Reading a nanobody interface on excinuclease ABC subunit A

The target is excinuclease ABC subunit A, or possibly one domain of it.

Target sequence: MIASYKDEDTERFAMGVRVRRFVPFERVALRKIRQLQVCASLDDLRVPPGNRLEALKGDRAGQYSISVNERYRVCFEWRQEMAWNVEIVDYHK

Starting nanobody: QVQLVESGGGLVQAGDSLRLSCAASGRTIDNAIVAWFRQAPGKEREFVAAIDALIGITYYADSVRGRFTISKDNAKNTVNLRMNSLKSEDTAIYYCAATFVLNLPLVRRPSGYNYWGQGTQVTVSS

Modelled complex:
């Protein structure tokens, strides 16, 4: 379940609006958003393994991510069995 | 922007099987939520089954669980409803519906869907 979005682009994308900067990976990103919408627990996101569910550190401590591709991730906080401040992030490391 | 056409309805006897198809045109439904609803004479439209075509998750009404199977065929841009062990209470007009935006509380509700077919009649005689 998604409780909130961190930015307008991610929120509009989840509502079915095509977002230009997401177009190259939009099908995969939409799949991840839908998985996040329907999951009942954080552990549900360990499948498929390609999600690479990860607890983040440093400036993003308290967040988790699931992978979209080599560069982009869906980042979120997990509390009350819901995803909060969901964001599709350029994670170029 | 998407048109939905149901097919496969007809007259069958109790205990028989039947396969409904929902063919989509104008837009691929490989990222849609597609549902079947049914309406018997004098009754309200009720939820039967749905599939999230993008992630493969399915939903069933309790009255059809274990008897009906919803599936997708991306190559034909269709969603199918296999109906086994049919009963007289399954007699209804069956409607296909679709949306491209998941609203999870509304997945079992007609208001969760923007696109509708015209329906196909299923009649189960005893």
């Amino acid at each position: 379940m998604i409780a909130s979005y961190k930015d307008e682009d991610t929120e509009r994308f989840a509502m079915g609006v095509r977002v230009r900067r997401f177009v190259p990976f939009e099908r995969v990103a939409l799949r991840k958003i839908r998985q996040l919408q329907v999951c009942a627990s954080l552990d549900d996101l360990r499948v498929p393994p390609g999600n690479r569910l990860e607890a983040l550190k440093g400036d993003r401590a308290g967040q988790y991510s699931i992978s979209v591709n080599e560069r982009y991730r869906v980042c979120f906080e997990w509390r009350q069995e819901m995803a909060w401040n969901v964001e599709i992030v350029d994670y170029h490391k | 922007q998407v048109q939905l056409v149901e097919s496969g309805g007809g007259l069958v006897q109790a205990g028989d099987s039947l396969r409904l198809s929902c063919a989509a045109s104008g837009r691929t439904i490989d990222n849609a939520i597609v549902a079947w609803f049914r309406q018997a004479p004098g009754k309200e439209r009720e939820f039967v089954a749905a599939i999230d075509a993008l992630i493969g998750i399915t939903y069933y009404a309790d009255s059809v669980r274990g008897r009906f199977t919803i599936s997708k065929d991306n190559a034909k841009n269709t969603v199918n409803l296999r109906m086994n062990s049919l009963k007289s209470e399954d007699t209804a007009i069956y409607y296909c519906a679709a949306t491209f935006v998941l609203n999870l509380p509304l997945v079992r509700r007609p208001s969760g869907y923007n696109y509708w077919g015209q329906g196909t009649q299923v009649t189960v005689s005893s």

The site is mostly helical. It presents Arg27, Leu30, Arg31, Arg34, Gln35, Gln37 and Val38, alongside Ala14, Met15 and the loop residue Gly16. Numbering runs sequentially along each chain, without an antibody scheme.

All structures and outcomes here are computed predictions, untested by experiment. Each round makes substitutions in the incumbent, the best nanobody so far, and is judged against it.

1. Leucine 102, in CDR3, rests against target Gln37. If only improved binders are worth keeping, does leucine 102 to isoleucine qualify? Result: it doesn't; predicted binding falls sharply. No reliable complex emerges. Isoleucine is equally hydrophobic but branches closer to the backbone, so shape may matter here.

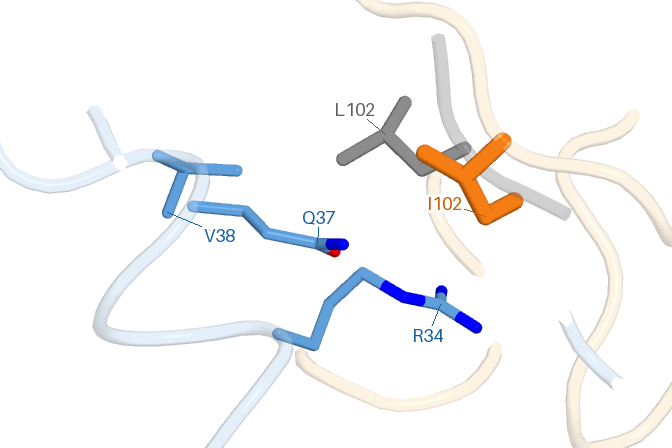
Leucine 102 to isoleucine near target Arg34, Gln37 and Val38, with the old side chain gray, the new one orange and target residues blue. Throughout, dashed lines are the polar contacts of just the one model drawn; the discussion ignores those that don't recur across predictions.

2. Leucine 54, in CDR2, nestles among target Arg27, Leu30, Arg31 and Arg34. Is leucine 54 to methionine likely to make the nanobody stickier? Result: no, it is predicted to be less sticky. Its placement becomes uncertain. Longer, more flexible methionine may fit less snugly between the target leucine and the arginines' hydrocarbon stems.

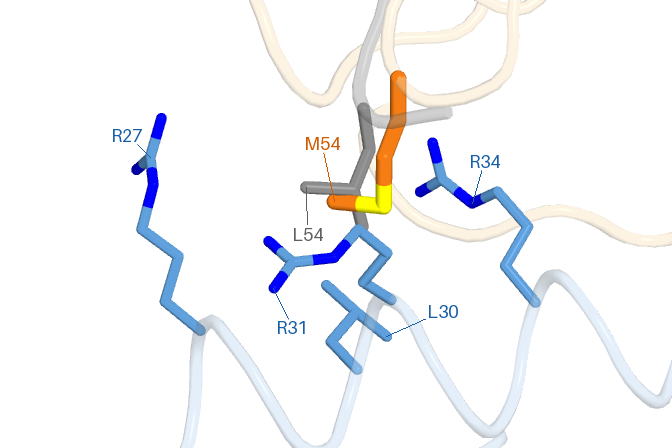
Leucine 54 to methionine among target Arg27, Leu30, Arg31 and Arg34.

3. Suppose leucine 102 to phenylalanine were present, putting a ring where leucine meets target Gln37. Would this be a poorer binder? Result: yes, a much poorer one in prediction. There is no dependable binding arrangement. With both isoleucine and phenylalanine disfavored, this spot seems to need leucine's shape as well as its hydrophobicity.

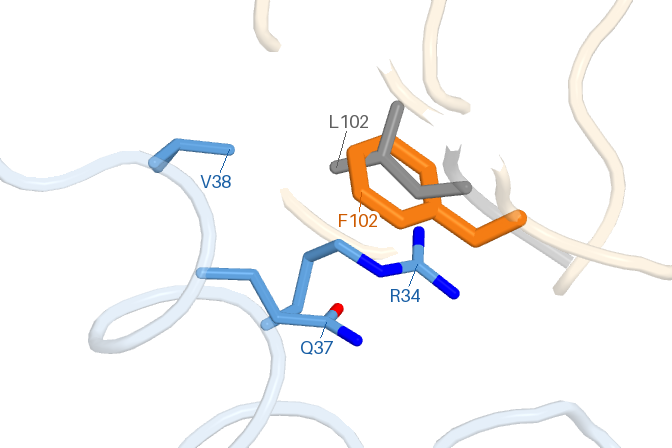
Leucine 102 to phenylalanine near target Arg34, Gln37 and Val38.

4. Alanine 32, in CDR1, grazes target Arg34, while asparagine 114, in CDR3, has no lasting target contact. Is binding preserved, improved or reduced by alanine 32 to phenylalanine with asparagine 114 to lysine? Result: predicted binding is reduced. Neither new residue adds contact. Elsewhere, binder Asn31 gains a hydrogen bond to target Arg27, and binder Phe100 settles against target Met15 and Gly16. However, binder Asp30 and Leu54 lose their hold on Arg27, salt bridge included. That loss may outweigh the gains, though neither substitution can be singled out.

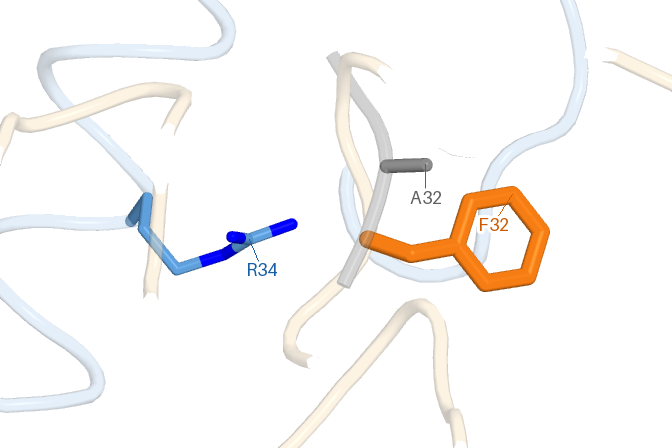
Alanine 32 to phenylalanine beside target Arg34.

5. Isoleucine 33, in CDR1, lies against target Arg34, and isoleucine 55, in CDR2, against target Arg31, Arg34 and Val38. Could isoleucine 33 to aspartate with isoleucine 55 to histidine weaken the interaction? Result: yes, it is expected to weaken greatly. The complex cannot be placed with confidence. Trading two hydrophobic contacts for polar groups may be costly even beside arginines, but the two effects are inseparable here.

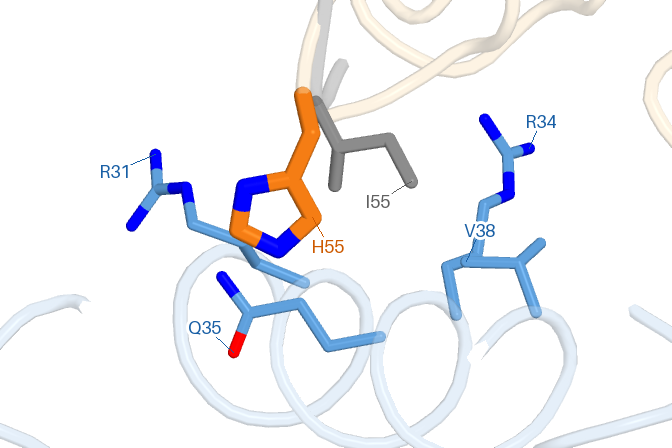
Isoleucine 55 to histidine, laid onto the earlier design's pose, near target Arg31, Arg34, Gln35 and Val38.

6. Aspartate 30, in CDR1, leans on target Arg27 and forms a salt bridge with it. Is aspartate 30 to proline a gain-of-affinity substitution? Result: no, predicted affinity drops steeply. No convincing pose remains. Proline removes the negative charge and constrains the backbone, and either could be responsible.

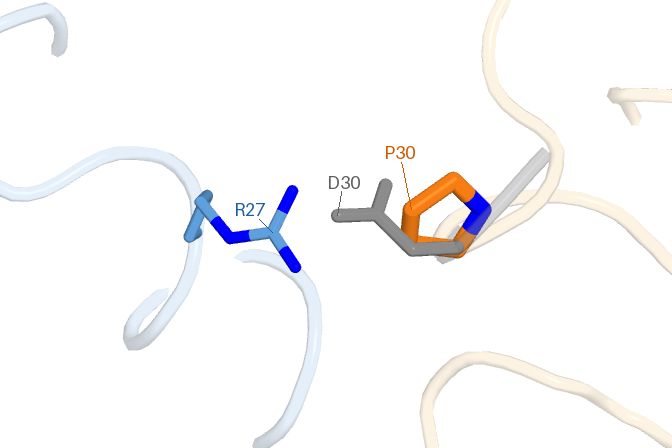
Aspartate 30 to proline beside target Arg27.

7. Tyrosine 59, in CDR2, only brushes target Val38. With a budget limited to better binders, does tyrosine 59 to tryptophan qualify? Result: it qualifies; predicted binding goes up, and this variant becomes the incumbent. Tryptophan also just brushes Val38, so the contacts do not explain the gain. Its broader ring may help shelter this hydrophobic edge.

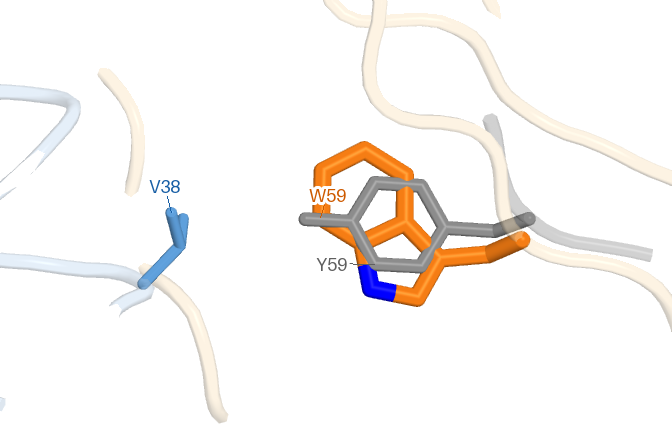
Tyrosine 59 to tryptophan near target Val38.

8. Asparagine 31, in CDR1, makes a backbone hydrogen bond with target Arg34, and leucine 104, in CDR3, sits against target Val38. Is asparagine 31 to glutamate with leucine 104 to isoleucine likely to make the nanobody stickier? Result: yes, it is predicted to be stickier, and both join Trp59 in the incumbent. Glu31 keeps the hydrogen bond, touches target Leu30 and forms a salt bridge with target Arg27. Ile104 contacts target Met1 instead of Val38, which binder Ile57 also releases. Extra negative charge plausibly suits this arginine-rich surface, but this round alone cannot assign credit.

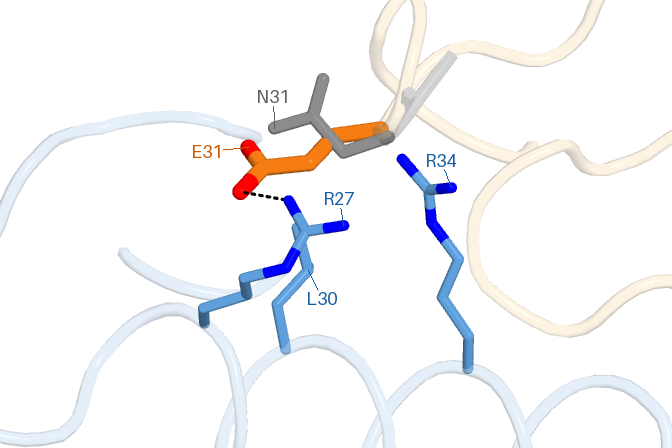
Asparagine 31 to glutamate near target Arg27, Leu30 and Arg34.

9. Aspartate 52, in CDR2, presses against target Arg34 and forms a salt bridge with it. Suppose aspartate 52 to valine were present: would the nanobody bind more poorly? Result: yes, far more poorly as modelled. Valine still touches Arg34 but cannot pair with its charge. The binder also loses Glu31's salt bridge to Arg27, Leu54's contact with Arg34 and Leu102's backbone hydrogen bond to Gln37, while its Lys72 approaches the like-charged target Arg27. Asp52 therefore seems to anchor the wider interface.

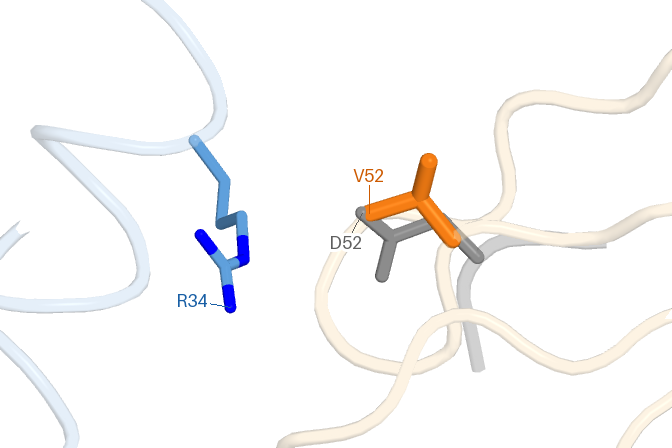
Aspartate 52 to valine beside target Arg34.

10. Isoleucine 55 lies across target Arg31, Arg34 and Val38. Is binding preserved, improved or reduced following isoleucine 55 to threonine? Result: greatly reduced, by prediction. Threonine only skims target Arg31, Arg34 and Gln35, and binder Ile57's renewed contact with Val38 does not compensate. A smaller, polar side chain probably leaves this patch underfilled.

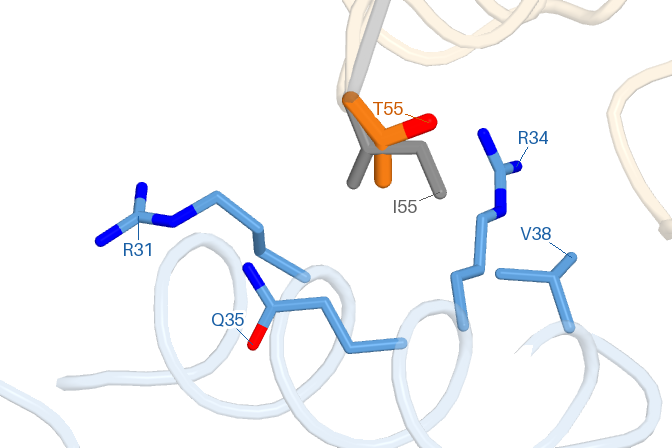
Isoleucine 55 to threonine near target Arg31, Arg34, Gln35 and Val38.

11. Isoleucine 104 rests on target Met1. Could the reversal, isoleucine 104 to leucine, weaken the interaction? Result: unlikely; predicted binding stays similar, and the incumbent keeps isoleucine. Leucine touches both Met1 and Val38, and binder Ile57 regains Val38. Either isomer seems to serve, which points to Glu31 as the source of the gain in round 8.

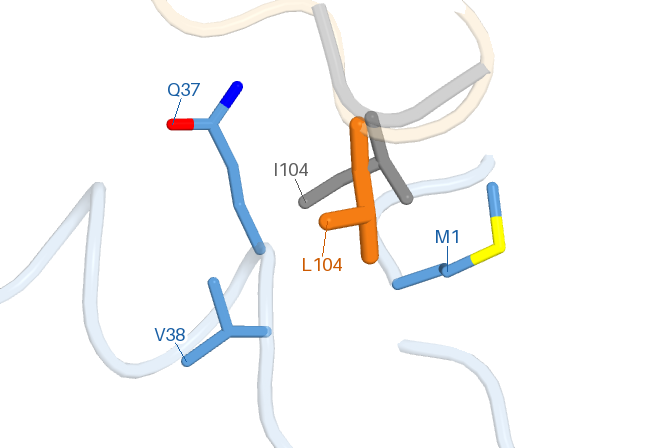
Isoleucine 104 to leucine near target Met1, Gln37 and Val38.

12. Aspartate 52 pairs with target Arg34, and isoleucine 104 touches target Met1. Does aspartate 52 to alanine with isoleucine 104 to phenylalanine bring a gain of affinity? Result: no, computed affinity is much lower. No trustworthy complex forms. Given round 9, losing the Asp52 charge could be enough, so phenylalanine's own effect remains unknown.

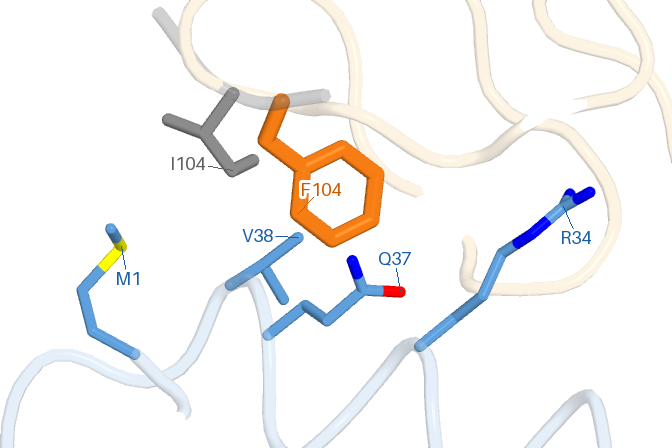
Isoleucine 104 to phenylalanine, laid onto the earlier design's pose, near target Met1, Arg34, Gln37 and Val38.

13. Leucine 54 fits between target Arg27, Leu30, Arg31 and Arg34. If only stronger binders make the cut, does leucine 54 to tryptophan qualify? Result: it doesn't; predicted binding falls heavily. The nanobody finds no clear seat. Tryptophan can stack with arginine, but its bulk probably crowds this space. Taken with methionine, it suggests that a compact, branched side chain fits best.

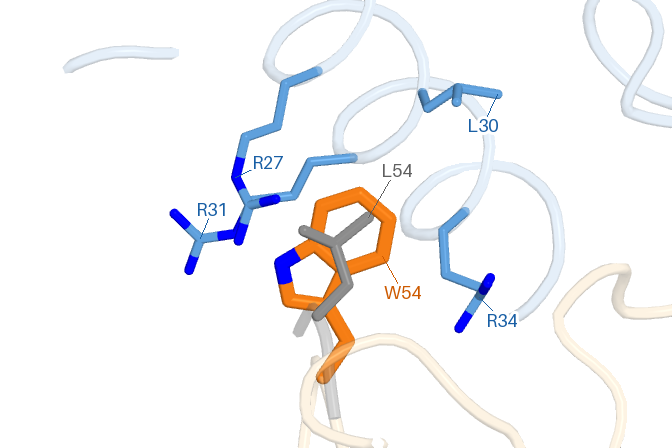
Leucine 54 to tryptophan among target Arg27, Leu30, Arg31 and Arg34.

14. Glutamate 31 touches target Leu30, with a salt bridge to target Arg27 and a backbone hydrogen bond to target Arg34. Is glutamate 31 to aspartate likely to make the nanobody stickier? Result: no, predicted binding is about unchanged, and glutamate stays. The shorter aspartate keeps only the hydrogen bond. The salt bridge thus looks dispensable, and negative charge near the arginines may be what helps.

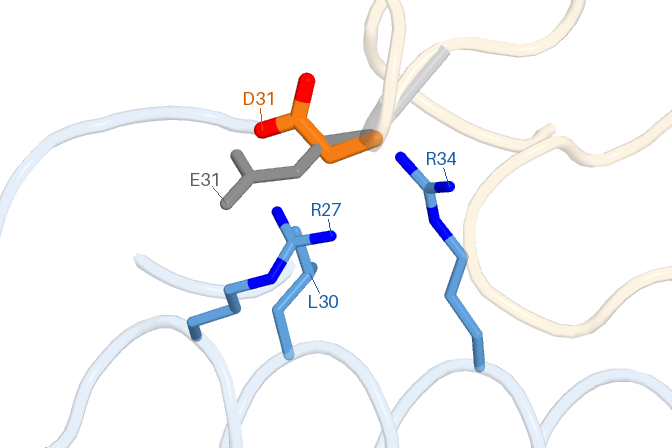
Glutamate 31 to aspartate near target Arg27, Leu30 and Arg34.

15. Suppose isoleucine 55 to glycine were present, removing the side chain that meets target Arg31, Arg34 and Val38. Would this be a poorer binder? Result: yes, it is predicted to be far poorer. No credible bound pose appears. As with threonine, lost hydrophobic bulk is the likely cause, and glycine may also loosen the loop.

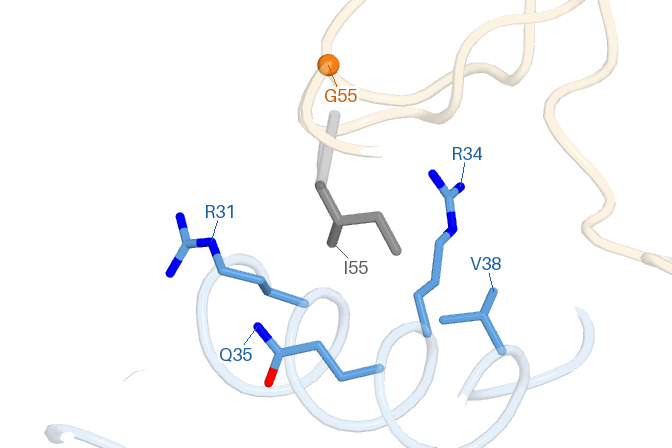
Isoleucine 55 to glycine, laid onto the earlier design's pose, near target Arg31, Arg34, Gln35 and Val38.

16. Isoleucine 57, in CDR2, makes only glancing contact with target Val38. Is binding preserved, improved or reduced following isoleucine 57 to valine? Result: predicted binding improves, and this variant becomes the incumbent. Valine's contact is just as light, leaving the gain unexplained. A smaller side chain might give its neighbors room to settle.

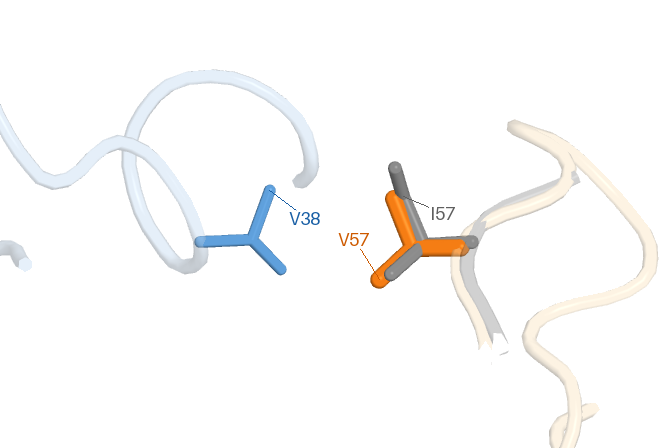
Isoleucine 57 to valine near target Val38.

The best design overall is this last incumbent, carrying Glu31, Val57, Trp59 and Ile104. Its modelled interface is confident, and it is predicted to bind far better than the starting nanobody.

Final nanobody: QVQLVESGGGLVQAGDSLRLSCAASGRTIDEAIVAWFRQAPGKEREFVAAIDALIGVTWYADSVRGRFTISKDNAKNTVNLRMNSLKSEDTAIYYCAATFVLNIPLVRRPSGYNYWGQGTQVTVSS

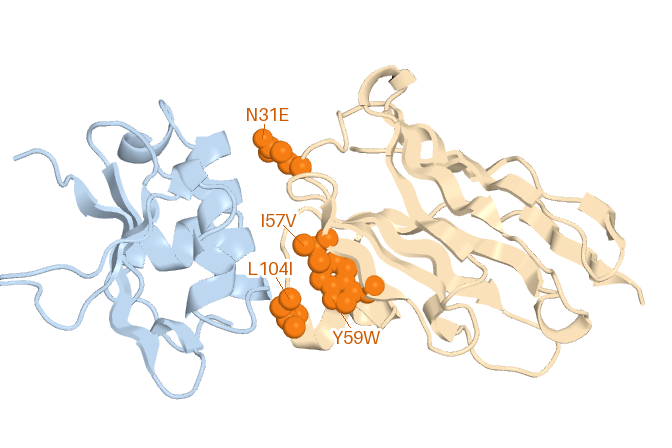
The whole final complex, with the target pale blue, the binder pale orange and side chains that differ from the start shown as orange spheres.

The predictions favor a binder that meets the target's arginines with acidic side chains: Asp52 against Arg34, Asp30 against Arg27, and glutamate or aspartate at binder position 31. They also favor closely fitted aliphatic residues: Leu54 among target Arg27, Leu30, Arg31 and Arg34, Ile55 reaching target Val38, and Leu102 against target Arg34 and Gln37. In the final model, binder Phe100 adds a backbone hydrogen bond with Arg34, and binder Val101 covers target Met15.

The room for improvement appears around the rim. Near target Val38, the predictions prefer tryptophan at binder position 59 and valine at 57, and accept leucine or isoleucine at 104. They argue against removing the charge at 52, placing proline at 30, shrinking 55 or making it polar, and swapping the leucines at 54 and 102 for bulkier or differently shaped hydrophobic residues.